# Heavy-Chain and Light-Chain Mutations Against a DUF1905 Domain Protein

What does this site ask of a binder? The target is a DUF1905 domain-containing protein from Microbacteriaceae, and the binder is an antibody Fv, a heavy-chain and a light-chain variable domain. The target offers a greasy, largely aromatic surface on its strands, with W15, F17, W23, F25 and F66, and F47 on a neighboring loop. Around it lie polar and charged groups: R51, T63, S64 and K79. The loop at P45 and G46 offers mostly backbone. A binder must cover the rings without clashing and still satisfy the polar groups.

How are the answers known? Every structure and every binding effect described here is a computational prediction; nothing was measured in a laboratory.

Target sequence: MTGATHTFSAALWLWDFEGGTAWVFATLPERASDAIANVPRAPKPGFGSIRVDVILGGSRWSTSIFPDSKMGRYILPIKKAVRKAEGVDVDDTVEITVTTMD

Starting design, heavy chain then light chain: VH: DVQLQESGPGLVKPSQSLSLTCSVTGYSSTTDYLWSWIRQFPGNKLEWMGYIYEEVIIGFNPSLKSRFSITRDTSKNQFFLKLNSVTTEDTATYYCTRIELKIGGMEFWGQGTSVTVSS VL: DIQLTQTTSSLSASLGDRVTISCRASQDVSNYLNWYQQKPDGTVKLLIYYASNLHSGVPSRFTASGSGRDYSLAISNLEQEDIATYFCQQYGSTPSTFGGGTKLEIK

The predicted pose of the binder on its target:
Amino acid sequence: MTGATHTFSAALWLWDFEGGTAWVFATLPERASDAIANVPRAPKPGFGSIRVDVILGGSRWSTSIFPDSKMGRYILPIKKAVRKAEGVDVDDTVEITVTTMD
Amino acid sequence: DVQLQESGPGLVKPSQSLSLTCSVTGYSSTTDYLWSWIRQFPGNKLEWMGYIYEEVIIGFNPSLKSRFSITRDTSKNQFFLKLNSVTTEDTATYYCTRIELKIGGMEFWGQGTSVTVSS
Amino acid sequence: DIQLTQTTSSLSASLGDRVTISCRASQDVSNYLNWYQQKPDGTVKLLIYYASNLHSGVPSRFTASGSGRDYSLAISNLEQEDIATYFCQQYGSTPSTFGGGTKLEIK
Repeated sequence: MTGATHTFSAALWLWDFEGGTAWVFATLPERASDAIANVPRAPKPGFGSIRVDVILGGSRWSTSIFPDSKMGRYILPIKKAVRKAEGVDVDDTVEITVTTMD
Repeated sequence: DVQLQESGPGLVKPSQSLSLTCSVTGYSSTTDYLWSWIRQFPGNKLEWMGYIYEEVIIGFNPSLKSRFSITRDTSKNQFFLKLNSVTTEDTATYYCTRIELKIGGMEFWGQGTSVTVSS
Repeated sequence: DIQLTQTTSSLSASLGDRVTISCRASQDVSNYLNWYQQKPDGTVKLLIYYASNLHSGVPSRFTASGSGRDYSLAISNLEQEDIATYFCQQYGSTPSTFGGGTKLEIK
């Protein structure tokens, strides 16, 4: 089907992986995550990732969201270039719009 | 056509760090891929080590704990393995792989590089 | 962790034969199971993804089936190039795990 659009606020959080790599994520809220997960789709051979268009402030890009098995919610990486362009960082709460691109 | 090639030292001493590079050629798509390291122990057992998407680690084998990292340099079409505090149990052939997200299989494998951990 | 058991570690057959290689998971993997071919020189190729889908460029004499915990790979009309070790892999649960392999020899 055509993709659904979800707008939500999320706090940016840091995953600081030992080994010198750190990344910033937003967690999709439970309601958006459940709505995305419950869309009927053809069999999914892949990893359960969902391709999305993302809007954050004036920035727009395409990426994939990945399920977090512990919480049953999707996580979205927020690129450094986007964080710099929008003047946001870890612990800031931002409004994010995702549109699924099934 | 896409080709992956592992490179790095073939011999590492215990307690040191193992560093390997995977060089990717023939890559021209922005299609979603995962990049992974797999190792094969003497006796043929295969072990998955971790996944990286773009430049972000999205999963790793808990048995490696904090010893393992995977990073990617998209400007050079390379990704890297670092394994700290190695022991003789880390002796293996190391493969780098590419996974197309929509099919979930490791579509392309490097030829493998043999690494021995020995005094 | 999900264990994958390939009960046959070594298999010998003749050119033109049909063989079947089994893979049993310790838990339901919901078709998140792949098959790989590793040639004697170490070269690895994806044969089958998502339990039964033939990967591009793989000969149609390779087929696969299964569901739940039980999966199989069948090779018909065996050819010399099929000398290899065959591995199943599950990716339905983290960590992803592999079977112990089944070595195919042609006599």

Residues are numbered sequentially along each chain. The starting design is the first running best, and each mutant is compared with the running best of its moment.

## Heavy-chain V56A/K102D

Does heavy-chain V56A/K102D make this binder a better binder? Yes, a far better one by prediction, and both mutations are carried forward. Position 56 is in CDR-H2, where valine lay against the target's W23 and F25; alanine touches W23 and P77 instead. Position 102 is in CDR-H3, and its backbone hydrogen bond with the G46 backbone survives the change from lysine to aspartate. Neighboring heavy-chain I57 also gains contact with T21. The smaller alanine may let CDR-H2 settle better against the strands, but the two mutations aren't separated.

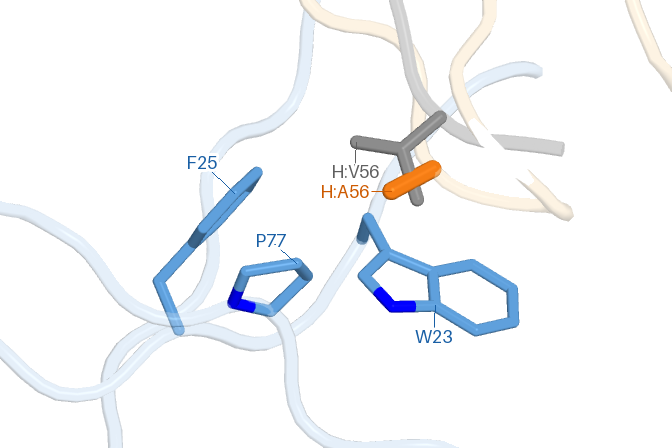
Heavy-chain V56A near the target's W23, F25 and P77, with the old side chain in gray, the new one in orange and the target's residues in blue. The close-ups each come from a single predicted structure, whose polar contacts are dashed; the text follows the consensus of the predictions, so the two can differ.

## Heavy-chain E55P/G104Q

Does heavy-chain E55P/G104Q impair binding of this binder to the target? Yes, binding is predicted to be severely impaired, and the running best stays. In CDR-H2, E55 rests against the target's W23; in CDR-H3, G104 makes only slight contact with P45, G46 and F47. The mutant has no reliably modelled interface, so its new contacts can't be read. Proline stiffens the backbone and glutamine adds bulk where glycine had none, so either could plausibly contribute.

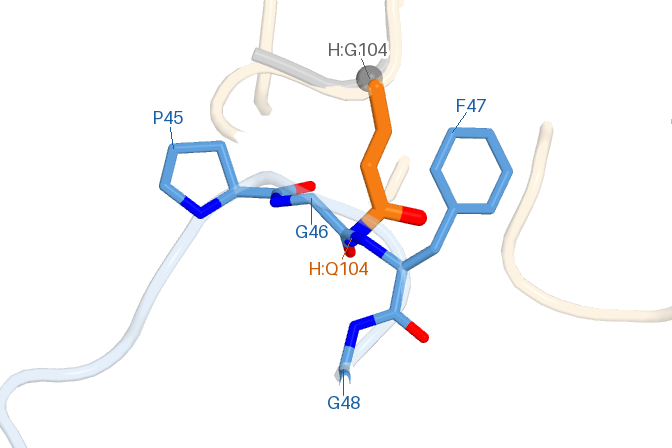
Heavy-chain G104Q, laid onto the earlier design's pose, near the target's P45, G46, F47 and G48.

## Heavy-chain L34F/I103L

Could you be kind and say whether, after heavy-chain L34F/I103L, the binder attaches to the target better than before? No, it is predicted to attach far less well, and neither mutation is kept. L34, in CDR-H1, sits against the target's F47 and F66, while I103, in CDR-H3, grazes P45 and G46. The model finds no dependable placement for the mutant. Phenylalanine is larger than leucine and may not fit between those two rings, whereas I103L is a mild change in size and character.

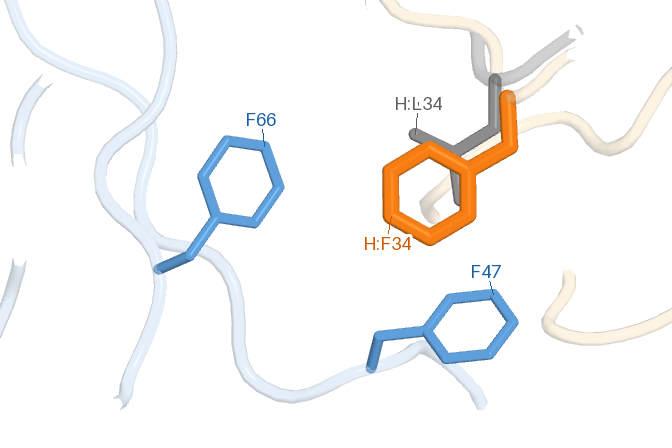
Heavy-chain L34F near the target's F47 and F66.

## Heavy-chain Y53W/I99P

Could you kindly advise me whether heavy-chain Y53W/I99P weakens or strengthens the grip of this binder on the target? It weakens it greatly, according to the prediction, so the running best is unchanged. In CDR-H2, Y53 hydrogen-bonds to S64 and lies against S64 and F66; tryptophan keeps that packing but hydrogen-bonds to T63 instead. In CDR-H3, I99 covers F47, and proline loses that contact. Heavy-chain D32 also loses its salt bridge with R51. The lost charge pairing and the uncovered F47 are the likeliest reasons.

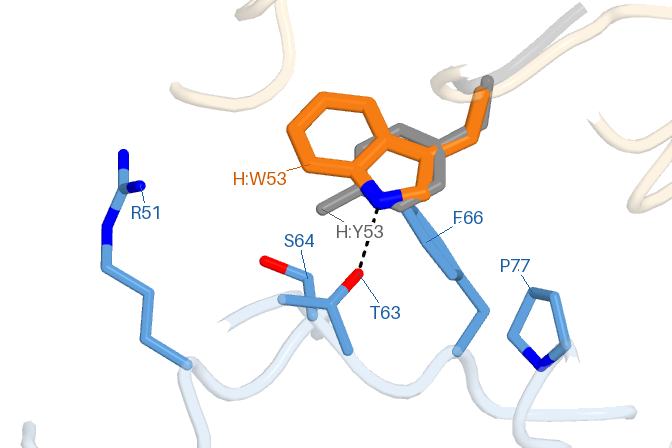
Heavy-chain Y53W near the target's R51, T63, S64, F66 and P77.

## Heavy-chain Y53G with light-chain Y50F

Rate heavy-chain Y53G with light-chain Y50F as a modification to the binder's binding. Very harmful, most likely, on the computed evidence; neither is adopted. Heavy-chain Y53 supplies both hydrogen bonding to S64 and a ring against F66. Light-chain Y50, in CDR-L2, rests on P45. No trustworthy interface is modelled for the mutant. Glycine removes the whole side chain at 53, which seems a more drastic loss than the single hydroxyl removed at light-chain 50, though the pair was tried only together.

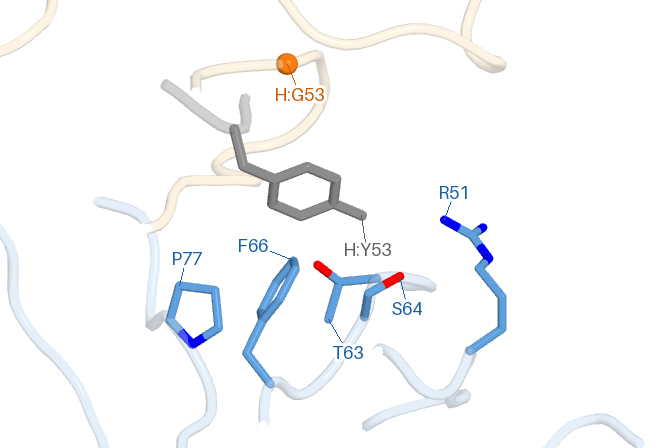
Heavy-chain Y53G near the target's R51, T63, S64, F66 and P77.

## Heavy-chain Y53L/I57F

Does heavy-chain Y53L/I57F make this binder a better binder? No, a much worse one is predicted, and the running best remains. Both positions are in CDR-H2: Y53 bonds to S64 and covers F66, while I57 touches the target's F17 and T21. The mutant's pose is too uncertain to show what replaces these contacts. Leucine has no aromatic ring to set against F66, and phenylalanine is bulkier than isoleucine; the result can't be assigned to either one.

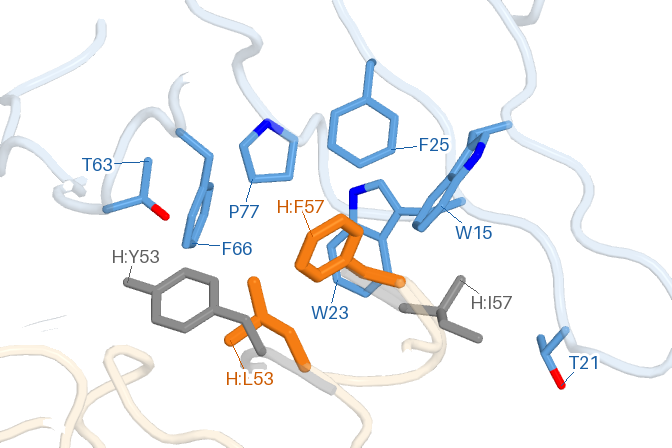
Heavy-chain I57F and Y53L near the target's W15, T21, W23, F25, T63, F66 and P77.

## Heavy-chain I57P/I58L

Does heavy-chain I57P/I58L impair binding of this binder to the target? No, it is predicted to improve binding, and both mutations join the running best. These are adjacent CDR-H2 positions. Where I57 touched F17 and T21, proline touches those and W23 as well; where I58 met only F66, leucine also reaches F25. Heavy-chain L101 gains a backbone hydrogen bond with F47, although L34 loses contact with F66. The wider nonpolar coverage of the target's rings probably helps.

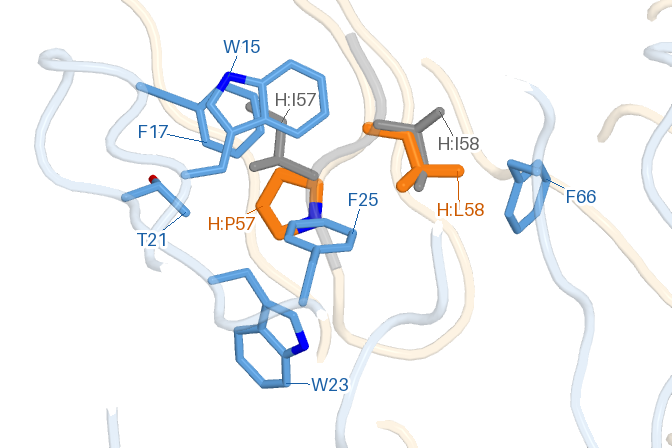
Heavy-chain I57P and I58L near the target's W15, F17, T21, W23, F25 and F66.

## Heavy-chain L58Y/L101F

Could you be kind and say whether, after heavy-chain L58Y/L101F, the binder attaches to the target better than before? No, far less well, the prediction says, and the running best stands. The newly placed L58 lies against the target's F25 and F66. L101, in CDR-H3, covers F47 and F66 and also pairs with F47 through backbone. The mutant yields no interface clear enough to compare. Two larger aromatic side chains probably crowd a space that two leucines fill.

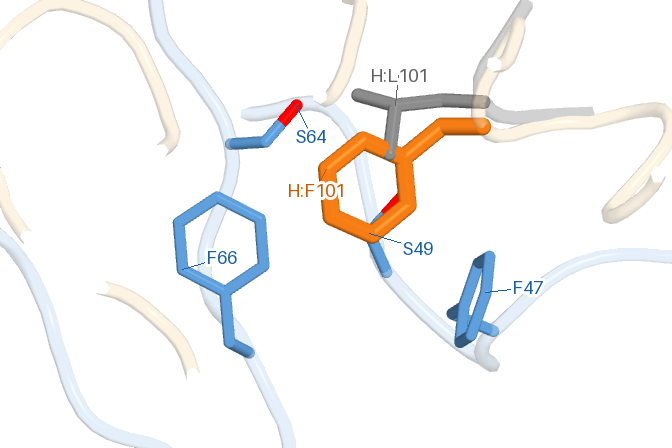
Heavy-chain L101F near the target's F47, S49, S64 and F66.

## Heavy-chain G59T with light-chain Y49A

Could you kindly advise me whether heavy-chain G59T with light-chain Y49A weakens or strengthens the grip of this binder on the target? It weakens it, by a plain margin in the prediction, and neither is kept. Heavy-chain G59, in CDR-H2, only brushes F17, and threonine has no lasting contact. Light-chain Y49, a framework residue, rests on P45; alanine doesn't reach it. The backbone hydrogen bonds from heavy-chain L101 to F47 and D102 to G46 vanish too. Losing the tyrosine's broad surface on P45 may loosen this edge.

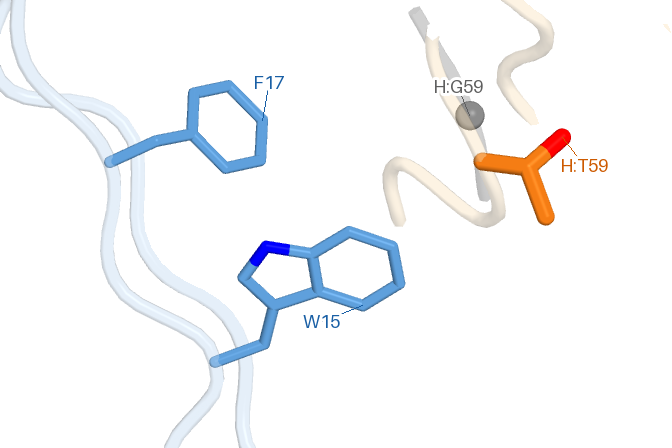
Heavy-chain G59T near the target's W15 and F17.

## Heavy-chain A56P with light-chain Y91N

Rate heavy-chain A56P with light-chain Y91N as a modification to the binder's binding. Very harmful, most likely, as modelled, so A56 and Y91 stay. At heavy-chain 56, proline keeps alanine's contacts with W23 and P77 and adds F25. Light-chain Y91, in CDR-L3, hydrogen-bonds to the P45 backbone and covers F47; asparagine keeps only the F47 contact. Heavy-chain E54 also loses its hydrogen bond to T63. These lost polar links fit the decline, even though P57 and F60 newly touch W15.

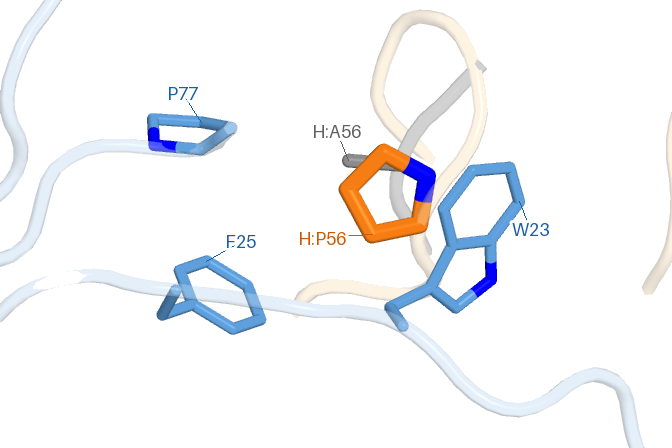
Heavy-chain A56P near the target's W23, F25 and P77.

## Heavy-chain L58I/F60M

Does heavy-chain L58I/F60M make this binder a better binder? No, it's predicted to be no different, and the running best is left as it was. At 58, isoleucine keeps F66 but gives up F25. At 60, also in CDR-H2, methionine holds the same F17 contact as phenylalanine. L34 regains F66 while P57 loses F17. All the exchanged side chains are nonpolar, which may be why gains and losses seem to balance.

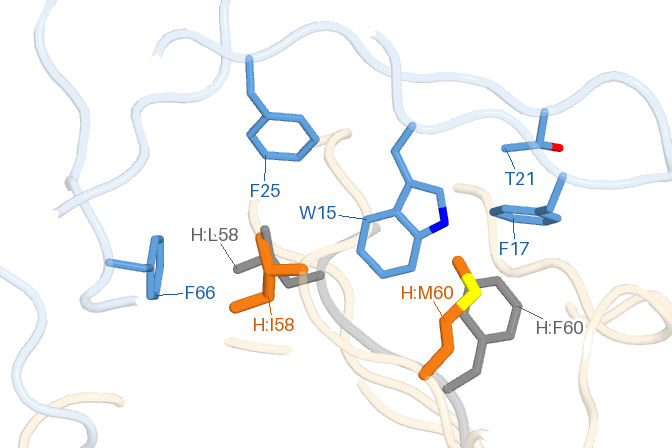
Heavy-chain L58I and F60M near the target's W15, F17, T21, F25 and F66.

## Heavy-chain L34I/L101G

Does heavy-chain L34I/L101G impair binding of this binder to the target? Yes, binding is predicted to be impaired, plainly though not drastically, and neither mutation is retained. Isoleucine at 34 still covers F47. Glycine at 101 has only slight contact with G46 and F47, losing leucine's cover of F66 and the backbone hydrogen bond with F47. L58 also drops F25. The missing nonpolar side chain at 101 is the more visible loss.

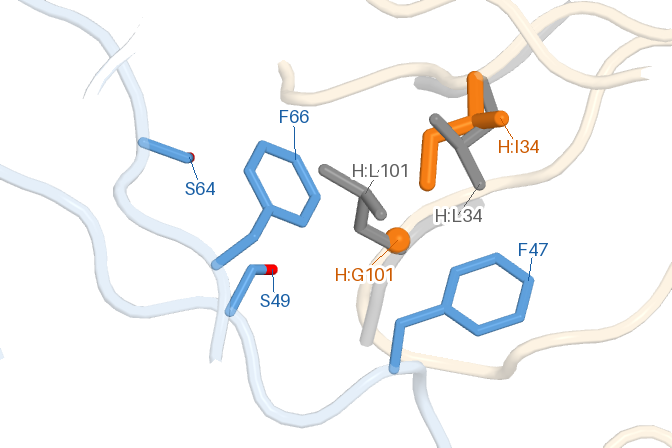
Heavy-chain L101G and L34I near the target's F47, S49, S64 and F66.

## Heavy-chain E55V with light-chain Y50W

Could you be kind and say whether, after heavy-chain E55V with light-chain Y50W, the binder attaches to the target better than before? No, it is predicted to attach far less well, and the running best holds. Heavy-chain V55 still touches W23, as E55 does. Light-chain W50 even spreads from P45 onto P43 and K44. The one recorded loss is the hydrogen bond from heavy-chain E54 to T63. That seems too little to explain so large a drop, so the contacts leave the cause open.

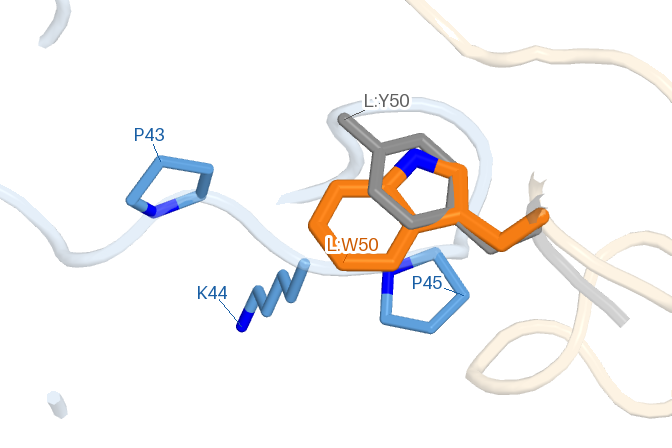
Light-chain Y50W near the target's P43, K44 and P45.

## Heavy-chain E54K/D102A

Could you kindly advise me whether heavy-chain E54K/D102A weakens or strengthens the grip of this binder on the target? It weakens it severely, in the model's estimate, and both original residues remain. E54, in CDR-H2, hydrogen-bonds to T63; D102 pairs with G46 through backbone. The mutant's interface can't be resolved with confidence. Lysine reverses the charge at 54, which may be unwelcome on a side of the site that includes the target's positive K79.

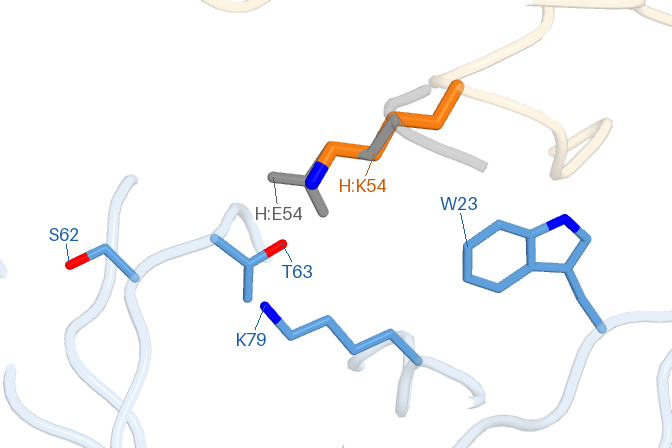
Heavy-chain E54K near the target's W23, S62, T63 and K79.

## Heavy-chain L34Y with light-chain Y32D

Rate heavy-chain L34Y with light-chain Y32D as a modification to the binder's binding. Very harmful, most likely, if the prediction holds; the running best stays put. Heavy-chain Y34 keeps F47 and adds F66. Light-chain Y32, in CDR-L1, has slight contact with P45 and G46, which aspartate loses. More tellingly, heavy-chain L101 and D102 lose their backbone hydrogen bonds with F47 and G46, and light-chain Y91 loses its bond to the P45 backbone. Extra bulk at 34 may disturb this region, but light-chain Y32D could share the blame.

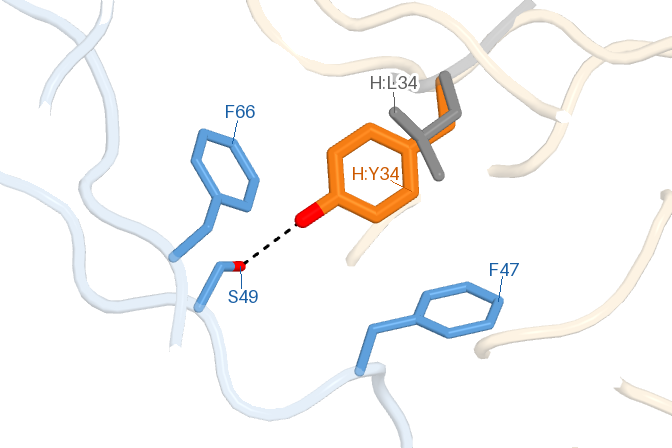
Heavy-chain L34Y near the target's F47, S49 and F66.

## Heavy-chain E55W/A56W

Does heavy-chain E55W/A56W make this binder a better binder? No, a much worse one by prediction, and E55 and A56 are kept. The contacts actually multiply: W55 touches W23, P77 and K79, and W56 touches W23, F25, F66 and P77. Yet P57 loses T21 and L58 loses F25. Two large side chains probably push their neighbors from better positions, a reminder that more contact needn't mean a better predicted fit.

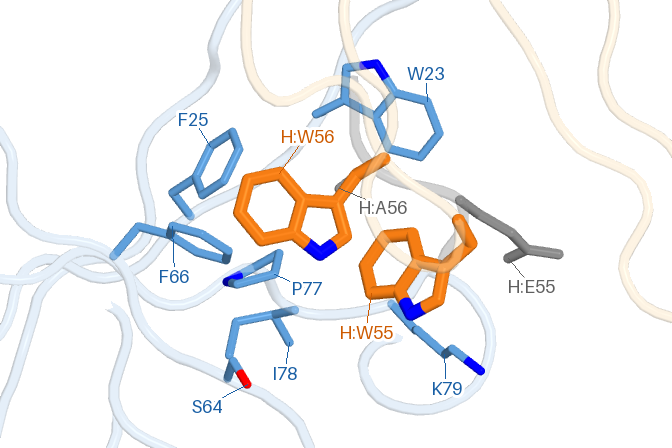
Heavy-chain A56W and E55W near the target's W23, F25, S64, F66, P77, I78 and K79.

## Heavy-chain D32V/G104E

Does heavy-chain D32V/G104E impair binding of this binder to the target? Yes, it is predicted to be badly impaired, and neither mutation goes forward. D32, in CDR-H1, forms a salt bridge with the target's R51 and a hydrogen bond to S64. G104 sits lightly by G46 and F47. No reliable pose emerges for the mutant. Valine can't pair with R51's charge, a likely reason, though the bulk and charge of glutamate at 104 may matter too.

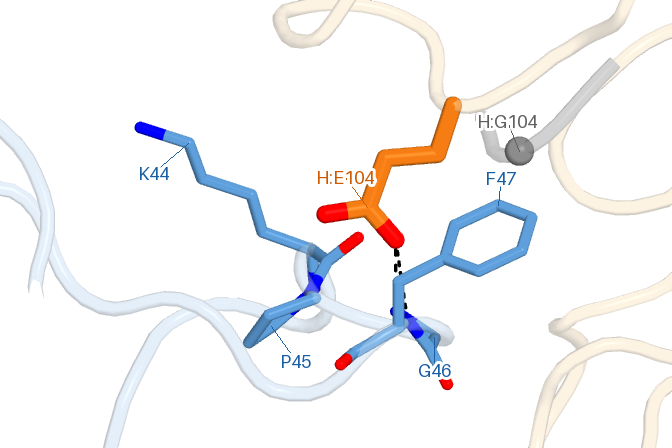
Heavy-chain G104E near the target's K44, P45, G46 and F47.

## Heavy-chain Y53F/F60V

Could you be kind and say whether, after heavy-chain Y53F/F60V, the binder attaches to the target better than before? Yes, it is predicted to attach better, and both mutations enter the running best. Y53 had hydrogen bonds to R51, T63 and S64; phenylalanine gives them up but still covers S64 and F66 and adds P77. V60 keeps F60's contact with F17. D32 loses its bond to S64. Perhaps a ring without a hydroxyl suits this largely nonpolar patch, but F60V came along with it.

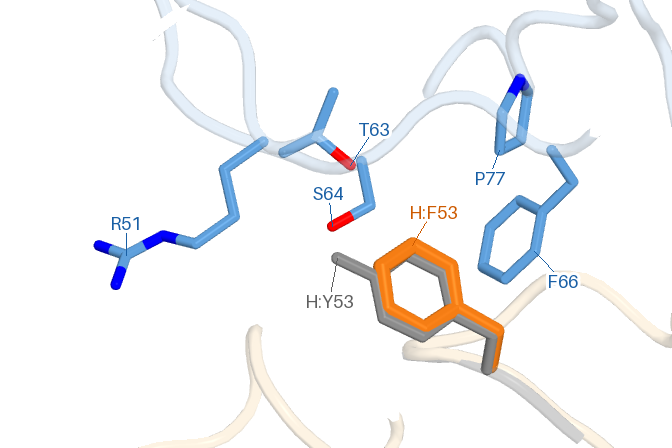
Heavy-chain Y53F near the target's R51, T63, S64, F66 and P77.

## The resulting design

Which design is the overall best? It is the last running best, with heavy-chain Y53F, V56A, I57P, I58L, F60V and K102D. It is predicted to bind far better than the starting design.

Final design, heavy chain then light chain: VH: DVQLQESGPGLVKPSQSLSLTCSVTGYSSTTDYLWSWIRQFPGNKLEWMGYIFEEAPLGVNPSLKSRFSITRDTSKNQFFLKLNSVTTEDTATYYCTRIELDIGGMEFWGQGTSVTVSS VL: DIQLTQTTSSLSASLGDRVTISCRASQDVSNYLNWYQQKPDGTVKLLIYYASNLHSGVPSRFTASGSGRDYSLAISNLEQEDIATYFCQQYGSTPSTFGGGTKLEIK

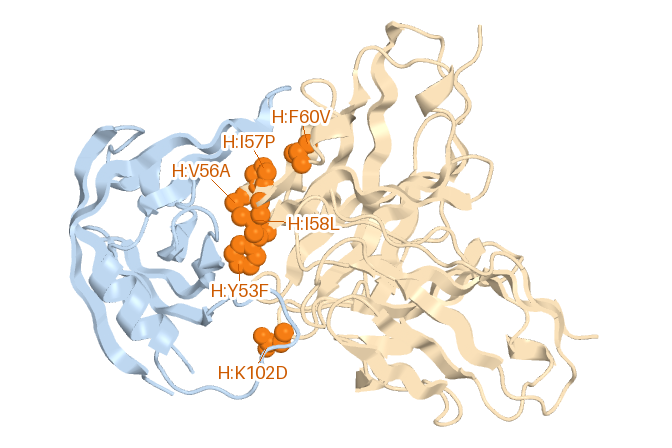
The whole final complex, with the target in pale blue, the binder in pale orange and the side chains that differ from the start as orange spheres.

## What this target wants from a binder

Which positions carry the interface? Chiefly heavy-chain CDR-H2, which spans the aromatic strands. The predictions favor an aromatic ring at 53, with phenylalanine in the best design; glycine and leucine there accompanied large losses, and so did tryptophan, so a ring alone isn't enough. They favor small alanine at 56, proline at 57 and leucine at 58, where isoleucine may also serve. Position 60 seems to accept various nonpolar side chains against F17.

Where does polarity belong? At the rim. Heavy-chain D32 faces R51, and E54 reaches T63. E55 lies against W23, and every replacement tried there came with a large predicted loss, although always beside another mutation.

What holds the P45 to F47 loop? Leucine at heavy-chain 34 and 101 and isoleucine at 99 supply nonpolar cover, D102 pairs through backbone, and light-chain Y49, Y50 and Y91 meet P45, with Y91 also covering F47.

What is best avoided? The predictions disfavor added bulk at heavy-chain 34, 56 and 104, and loss of the charge at 32. Because the mutations came in pairs, these are leanings to test one at a time, not settled rules.